Mutations in an antibody Fv designed against the phage transcriptional regulator AlpA

A surface that mixes helical side chains, several lysines and a glycine-rich loop asks a binder to do different kinds of chemistry at once: cover nonpolar groups, accommodate charges and satisfy exposed backbone. This was the problem posed by a site on AlpA, a phage transcriptional regulator from Spirochaetales. All structures and binding effects described here were model predictions, and experiments might show otherwise.

Target sequence: MEAVQKPLDVDGAAQFTGLKKSYLYKLIHLGKIPCYKPTGGKVFFTQADLETFIFRGRQSADYEIRNGMDTQLTRGVV

Starting Fv: VH: QVQLLQSGAELVRPGSSVKISCKASGYTFTDHDMHWVKQRPGQGLEWIGQIRPSNGITHYNGNFRDKATLTADKSSSTAYMHLSSLTSEDSAVYFCARQGKGDNVLDYWGQGTLVTVSA VL: DIQMTQSPASLSVSVGETVTITCRASENIDERLIWYQQKQGKSPQLLVYAASILEDGVPSRFSGSGSGTQYSLKINSLQSEDFGSYYCQHIYDYPGTFGAGTKLEIK

In silico complex, binder last:
Amino acid sequence: MEAVQKPLDVDGAAQFTGLKKSYLYKLIHLGKIPCYKPTGGKVFFTQADLETFIFRGRQSADYEIRNGMDTQLTRGVV
Amino acid sequence: QVQLLQSGAELVRPGSSVKISCKASGYTFTDHDMHWVKQRPGQGLEWIGQIRPSNGITHYNGNFRDKATLTADKSSSTAYMHLSSLTSEDSAVYFCARQGKGDNVLDYWGQGTLVTVSA
Amino acid sequence: DIQMTQSPASLSVSVGETVTITCRASENIDERLIWYQQKQGKSPQLLVYAASILEDGVPSRFSGSGSGTQYSLKINSLQSEDFGSYYCQHIYDYPGTFGAGTKLEIK
Repeated sequence: MEAVQKPLDVDGAAQFTGLKKSYLYKLIHLGKIPCYKPTGGKVFFTQADLETFIFRGRQSADYEIRNGMDTQLTRGVV
Repeated sequence: QVQLLQSGAELVRPGSSVKISCKASGYTFTDHDMHWVKQRPGQGLEWIGQIRPSNGITHYNGNFRDKATLTADKSSSTAYMHLSSLTSEDSAVYFCARQGKGDNVLDYWGQGTLVTVSA
Repeated sequence: DIQMTQSPASLSVSVGETVTITCRASENIDERLIWYQQKQGKSPQLLVYAASILEDGVPSRFSGSGSGTQYSLKINSLQSEDFGSYYCQHIYDYPGTFGAGTKLEIK
């Protein structure tokens, strides 16, 4: 059974991402986020495209940097 | 610097036709639909229709379906509107306007072309 | 077709005053509302999109608001370059209809 992509309207996208509805409209206007306009006006998103947008620019936490450094040095981990 | 440069004013007789041009520059012509809008003297704005230059697909206001024909020439980055069977009610300024890349907002407009239909 | 009712049809105002223009849609347009400014003898220019977001380069004295069927454009501390006509348009569905316009004139 193939997974069905549930379309999110702008309200659903705002709830899913935590972004303001007005900011989503700004991203649409500027062409900075993929969207679908099946009737030419009303806008929908896939959850996958919203996830791709939201999780860009990941900032590593200190413990992740330390663990990588500790792993590279092979010492210091207790 | 997006620019839409329209052809000059037209003075024509009833029953004739006119073709208005809209030359686009400063952006990729095929990336944006082109819209046409009518403004009669002292009146508001009325949407005529739109064309997608990449494939020639058009949408029309039903009031203009038998009046206006929209075409686009990708090689010259020029959109055209042909108005047929002109009457005094067709006397107006006609604008071309570019659709924004992400939504249907009309972000850049041509300077307008005055069409005067006079006996 | 969605009807856009714009008011007032005209206003006579002085520089420095604050004005509000309204636009009512015949059905919910989900904030898909655009404001254009048309100065005398010029083409319309994009002012506000998504009911409340200013296009780049638009002075902050302009603000848009509204939801559902009721929308407004406010101009704080009117400047001499702000006189002209203002139009709303919806982009919720085809055809994207315009309001009849509001003409701002110098008092």

Numbering is sequential along each chain and follows no antibody scheme. Binder residues are prefixed VH or VL, and unprefixed residues belong to the target.

The site included a helical stretch from Lys21 to Leu30 and a loop region from Lys37 to Val43. In the starting design, the first lead, CDR-H3 reached Ile28, His29, Lys37 and Gly40. The light chain lay against Tyr25, Lys26 and His29 and met the loop from Thr39 to Gly41.

The combination of VH Gly102→Leu/Val105→Ile and VL Glu31→Leu/Tyr49→Ile was predicted to impair binding. Originally, the VH Gly102 backbone had hydrogen-bonded to Lys37, VH Val105 and VL Tyr49 had rested against His29, and VL Glu31 had grazed Lys21 and Tyr25. The mutant could not be docked with confidence, so neither its contacts nor the mutation responsible could be identified. The starting design was retained.

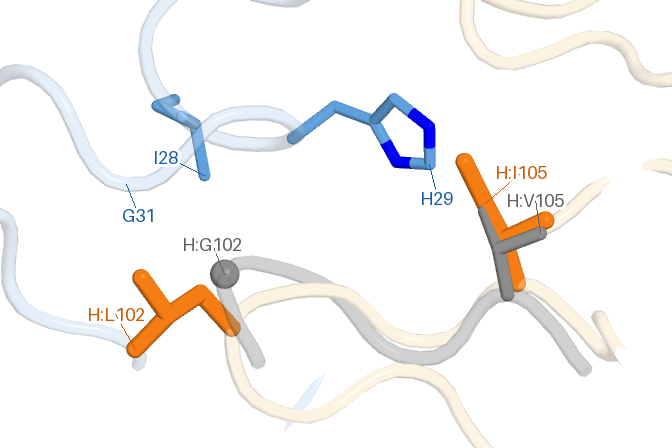
VH Gly102→Leu and Val105→Ile near target Ile28, His29 and Gly31, with old side chains gray, new ones orange and target residues blue. Each close-up shows one of several predicted models, with close polar atoms joined by dashes; only those that persist from model to model count as bonds in the text.

VL Arg32→Tyr, in CDR-L1, was predicted to improve binding greatly. The arginine had lain against Tyr25 and hydrogen-bonded to the Gly41 backbone. Tyrosine kept the Tyr25 contact, also packed against Lys42 and Val43, and hydrogen-bonded to the Val43 backbone. Nearby, VL Asp30 and VL Glu31 gained salt bridges to Lys42 and Lys21, respectively, although VL Asp30 lost a hydrogen bond to Tyr25 and approached the like-charged Asp9. A broad ring with a polar tip probably suited this gap between helix and loop, and removing a positive charge near the lysines may have helped. This design became the current lead.

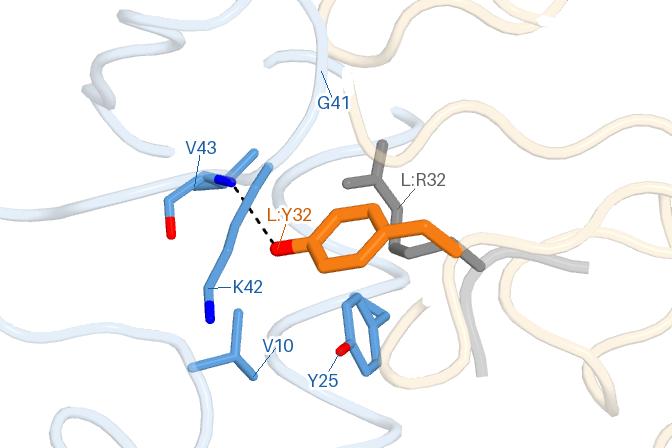
VL Arg32→Tyr with target Tyr25, Gly41, Lys42 and Val43.

VL Ile91→Gly, in CDR-L3, was computed to be unfavorable and was not kept. Both residues made only marginal contact with Gly41 and Lys42, so the contacts did not explain the result. Glycine may have left the binder loop too flexible.

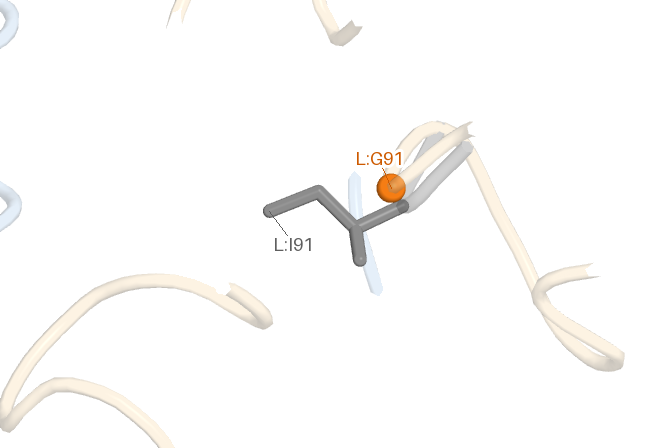
VL Ile91→Gly, with no target residue near enough to be drawn.

VL Asp93→Asn, also in CDR-L3, was predicted to be helpful and was carried forward. Both side chains packed against Thr39, and no new contact accounted for the gain. Since the two are similar in shape, a neutral amide may simply have cost less than a carboxylate to shield from water beside an uncharged threonine.

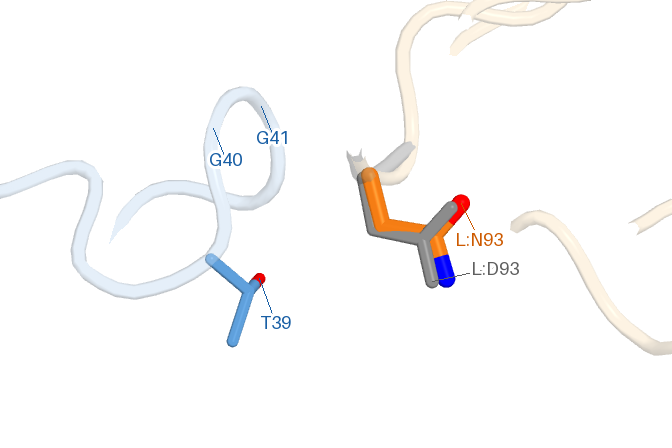
VL Asp93→Asn with target Thr39, Gly40 and Gly41.

Together, VH Ile57→Glu/Gln99→Gly/Lys101→Gly and VL Ile53→Val were computed to be favorable, and this design became the current lead. In CDR-H3, VH Lys101 had packed against Leu30, whereas its glycine replacement made a main-chain hydrogen bond with His29. VH Gly102 gained a similar bond with Ile28, and VH Asp107 hydrogen-bonded to His29. VH position 99 gave up a faint contact with Lys37, VH position 57 had no stable contact before or after, and VL position 53 stayed against Ser22. The costs included a lost bond from VH Asn104 to Lys37 and the approach of VH Arg52 to that like-charged lysine. The glycines may have let CDR-H3 settle against the end of the helix, but no single mutation could be credited.

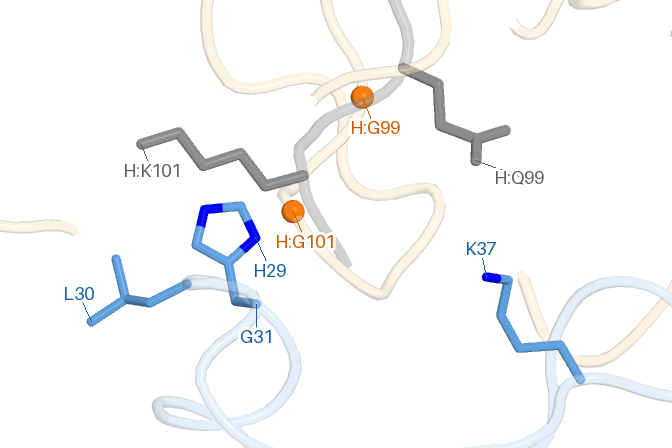
VH Lys101→Gly and Gln99→Gly with target His29, Leu30, Gly31 and Lys37.

VL Tyr32→Glu was predicted to impair binding severely and was discarded. The tyrosine of the current lead packed against Tyr25, Gly41 and Lys42 and hydrogen-bonded to the Val43 backbone, while glutamate only brushed these residues. It formed no salt bridge with Lys42, which suggested that a complementary charge could not stand in for the ring.

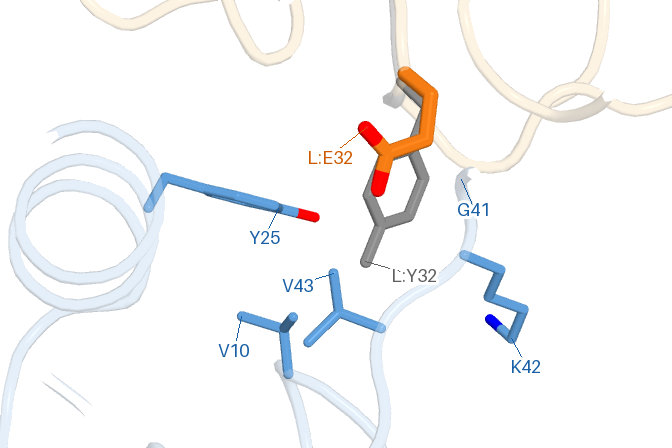
VL Tyr32→Glu with target Tyr25, Gly41, Lys42 and Val43.

The design carrying VH Gly101→His/Asn104→Thr and VL Tyr32→Glu/Tyr92→Asp was computed to be strongly unfavorable and was not adopted. VH His101 kept the main-chain bond with His29 and added packing against Leu30 and Gly31, so that bond did not require glycine. However, VH Thr104 lost the asparagine's hydrogen bond to the Gly40 backbone, VL Glu32 packed only against Tyr25, and VL Asp92 lost both the packing and the main-chain bond that tyrosine had made with Lys42. VL Tyr32→Glu had carried a large predicted penalty alone, so the effects of the other mutations remained unresolved.

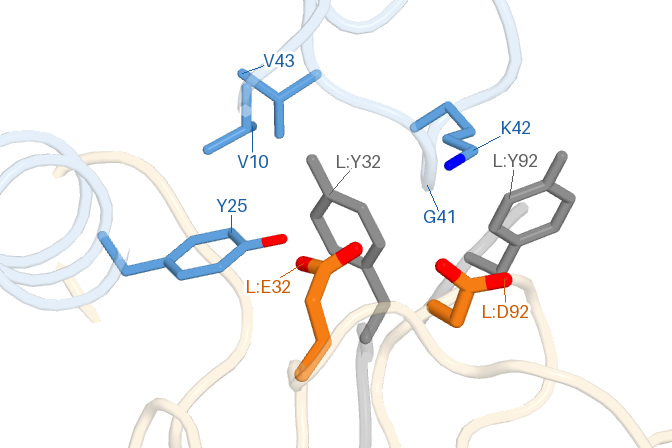
VL Tyr32→Glu/Tyr92→Asp with target Tyr25, Gly41, Lys42 and Val43.

On its own, VL Tyr92→Gly was predicted to be harmful, and the tyrosine was retained. The main-chain bond with Lys42 survived, but packing against that lysine disappeared, as did the contact between VL Tyr32 and Gly41. The ring probably contributed by covering the nonpolar part of the lysine, which neither glycine nor aspartate did.

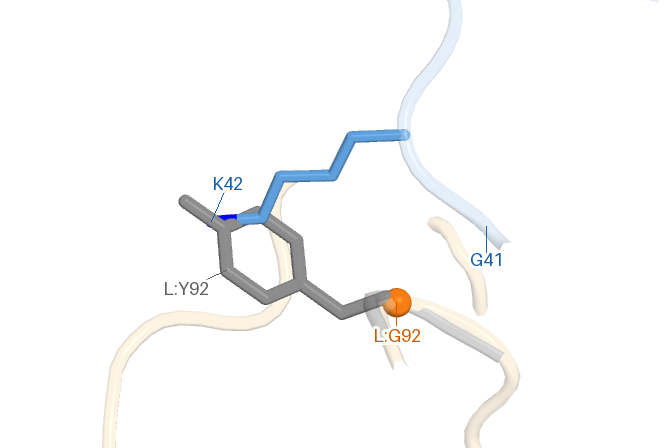
VL Tyr92→Gly with target Gly41 and Lys42.

VH Gly100→Leu, in CDR-H3, was computed to be highly unfavorable and was dropped. Leucine packed against His29, which glycine had scarcely reached. Yet the hydrogen bonds from VH Gly101 and VH Asp107 to His29 were lost, along with that from the VH Gly102 backbone to Lys37. New bonds from VH Asn104 to Lys37 and from VL Glu55 to His29 evidently did not compensate. The added bulk probably displaced the loop from its close fit.

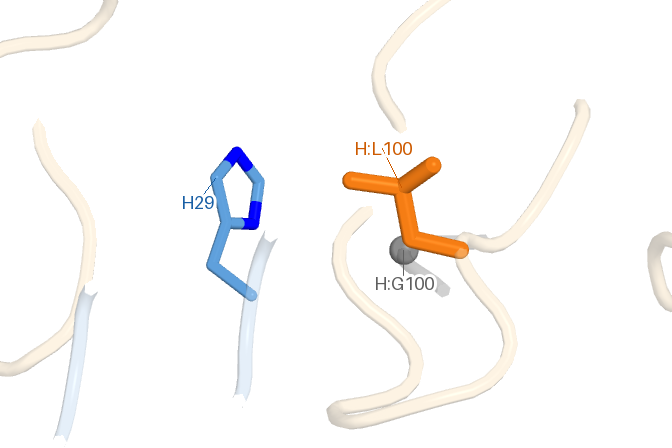
VH Gly100→Leu with target His29.

VH Gly102→Ala was predicted to be harmless but offered no clear gain, so the current lead stood. Alanine preserved the backbone hydrogen bonds to Ile28 and Lys37 and added packing against Ile28, while VH Asn104 regained its bond to Lys37. There appeared to be room for a methyl group here, although leucine had never been examined alone.

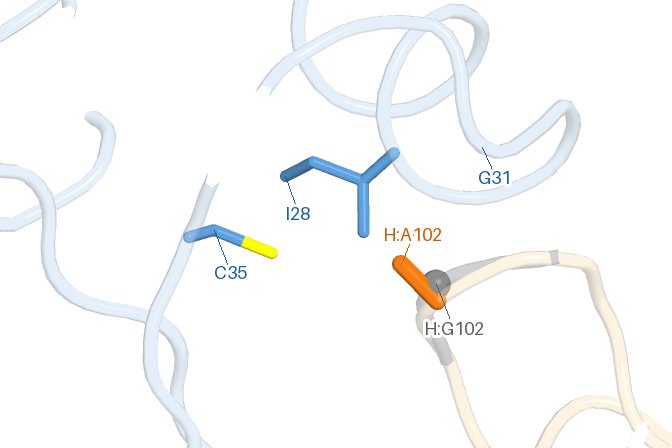
VH Gly102→Ala with target Ile28, Gly31 and Cys35.

VH Arg52→His, in CDR-H2, left predicted binding essentially unchanged and was not kept. It removed a positive charge from the vicinity of Lys37, and histidine made no stable target contact. The apparent repulsion had probably cost little.

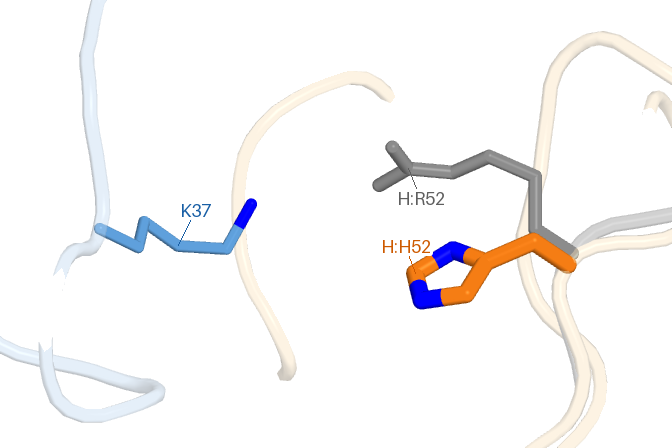
VH Arg52→His with target Lys37.

VH Asp107→Asn, in CDR-H3, was computed to be neutral, and the aspartate stayed. Asparagine still packed against His29 but no longer hydrogen-bonded to it. That bond seemed dispensable, perhaps because His29 had other partners.

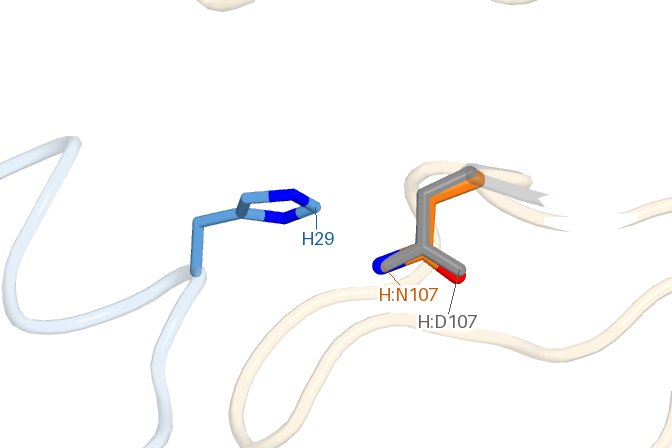
VH Asp107→Asn with target His29.

VL Tyr32→Ala was predicted to be very harmful and was rejected. Alanine held none of the tyrosine's contacts with Tyr25 or the loop. VL Asn93 also lost its packing against Thr39, and VL Tyr94 its main-chain bond with the same residue. Because alanine adds no charge, the result pointed to loss of the tyrosine side chain itself, which may also have helped seat CDR-L3.

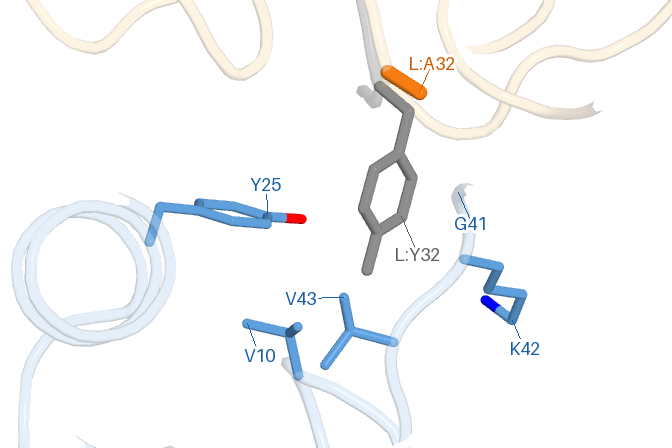
VL Tyr32→Ala with target Tyr25, Gly41, Lys42 and Val43.

VL Tyr94→Arg, in CDR-L3, had little effect on predicted binding and was not carried forward. Arginine kept the main-chain bond with Thr39 and the packing against Gly40, although it and VL Asn93 no longer packed against Thr39. The backbone probably mattered more here than the ring.

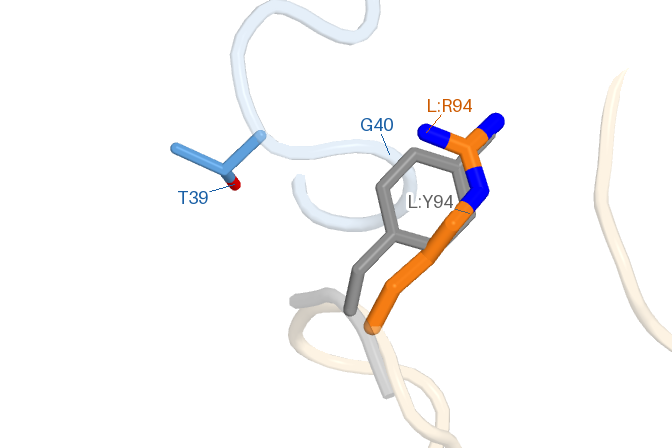
VL Tyr94→Arg with target Thr39 and Gly40.

VL Ile91→Ser was predicted to be harmless, without displacing the current lead. Like isoleucine, serine only skimmed Gly41 and Lys42. Elsewhere, Lys37 exchanged its hydrogen bond to the VH Gly102 backbone for one to VH Asn104. Tolerance of serine suggested that the earlier glycine penalty reflected flexibility more than lost hydrophobic bulk, though the two were tested in different leads.

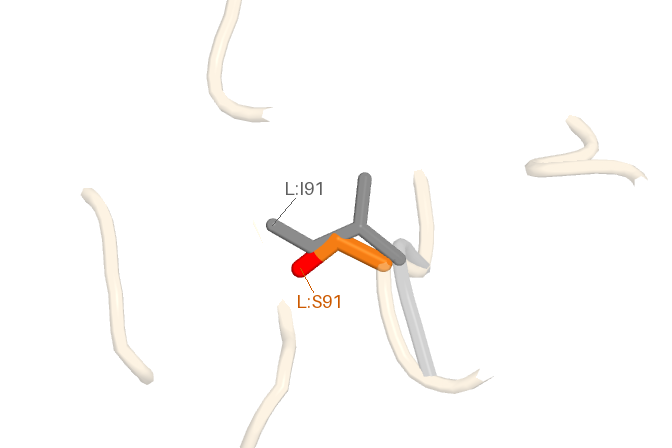
VL Ile91→Ser, with no target residue within drawing range.

The best design overall carried VH Ile57→Glu/Gln99→Gly/Lys101→Gly and VL Arg32→Tyr/Ile53→Val/Asp93→Asn. It was predicted to bind far better than the starting Fv, and its interface was modelled with confidence.

Final Fv: VH: QVQLLQSGAELVRPGSSVKISCKASGYTFTDHDMHWVKQRPGQGLEWIGQIRPSNGETHYNGNFRDKATLTADKSSSTAYMHLSSLTSEDSAVYFCARGGGGDNVLDYWGQGTLVTVSA VL: DIQMTQSPASLSVSVGETVTITCRASENIDEYLIWYQQKQGKSPQLLVYAASVLEDGVPSRFSGSGSGTQYSLKINSLQSEDFGSYYCQHIYNYPGTFGAGTKLEIK

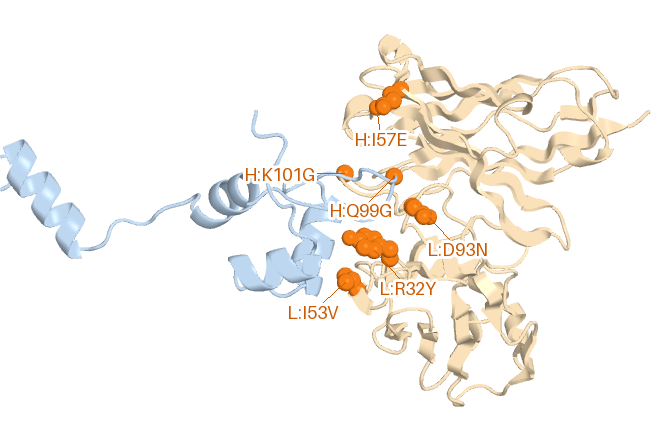
The whole final complex, with the target pale blue, the binder pale orange and side chains that differ from the starting design as orange spheres.

Above all, the predictions favored a binder that spanned Tyr25 and the Gly41–Val43 loop segment with tyrosine at VL position 32, where arginine, glutamate and alanine all fared far worse. They also favored tyrosine at VL position 92 to cover Lys42, and neutral asparagine over aspartate at VL position 93 beside Thr39. On the heavy chain, they favored a CDR-H3 whose backbone could hydrogen-bond to Ile28 and His29, with glycine at VH position 100 and either glycine or alanine at VH position 102. VL Asp30, VL Glu31 and VL Asp56 formed salt bridges with Lys42, Lys21 and Lys26, respectively, though their contributions were never isolated. VH positions 52 and 107 and VL position 94 tolerated the substitutions tried. The changes to avoid, by these predictions, were replacing the tyrosines at VL positions 32 and 92 with small or acidic residues, adding bulk at VH position 100, and placing glycine at VL position 91.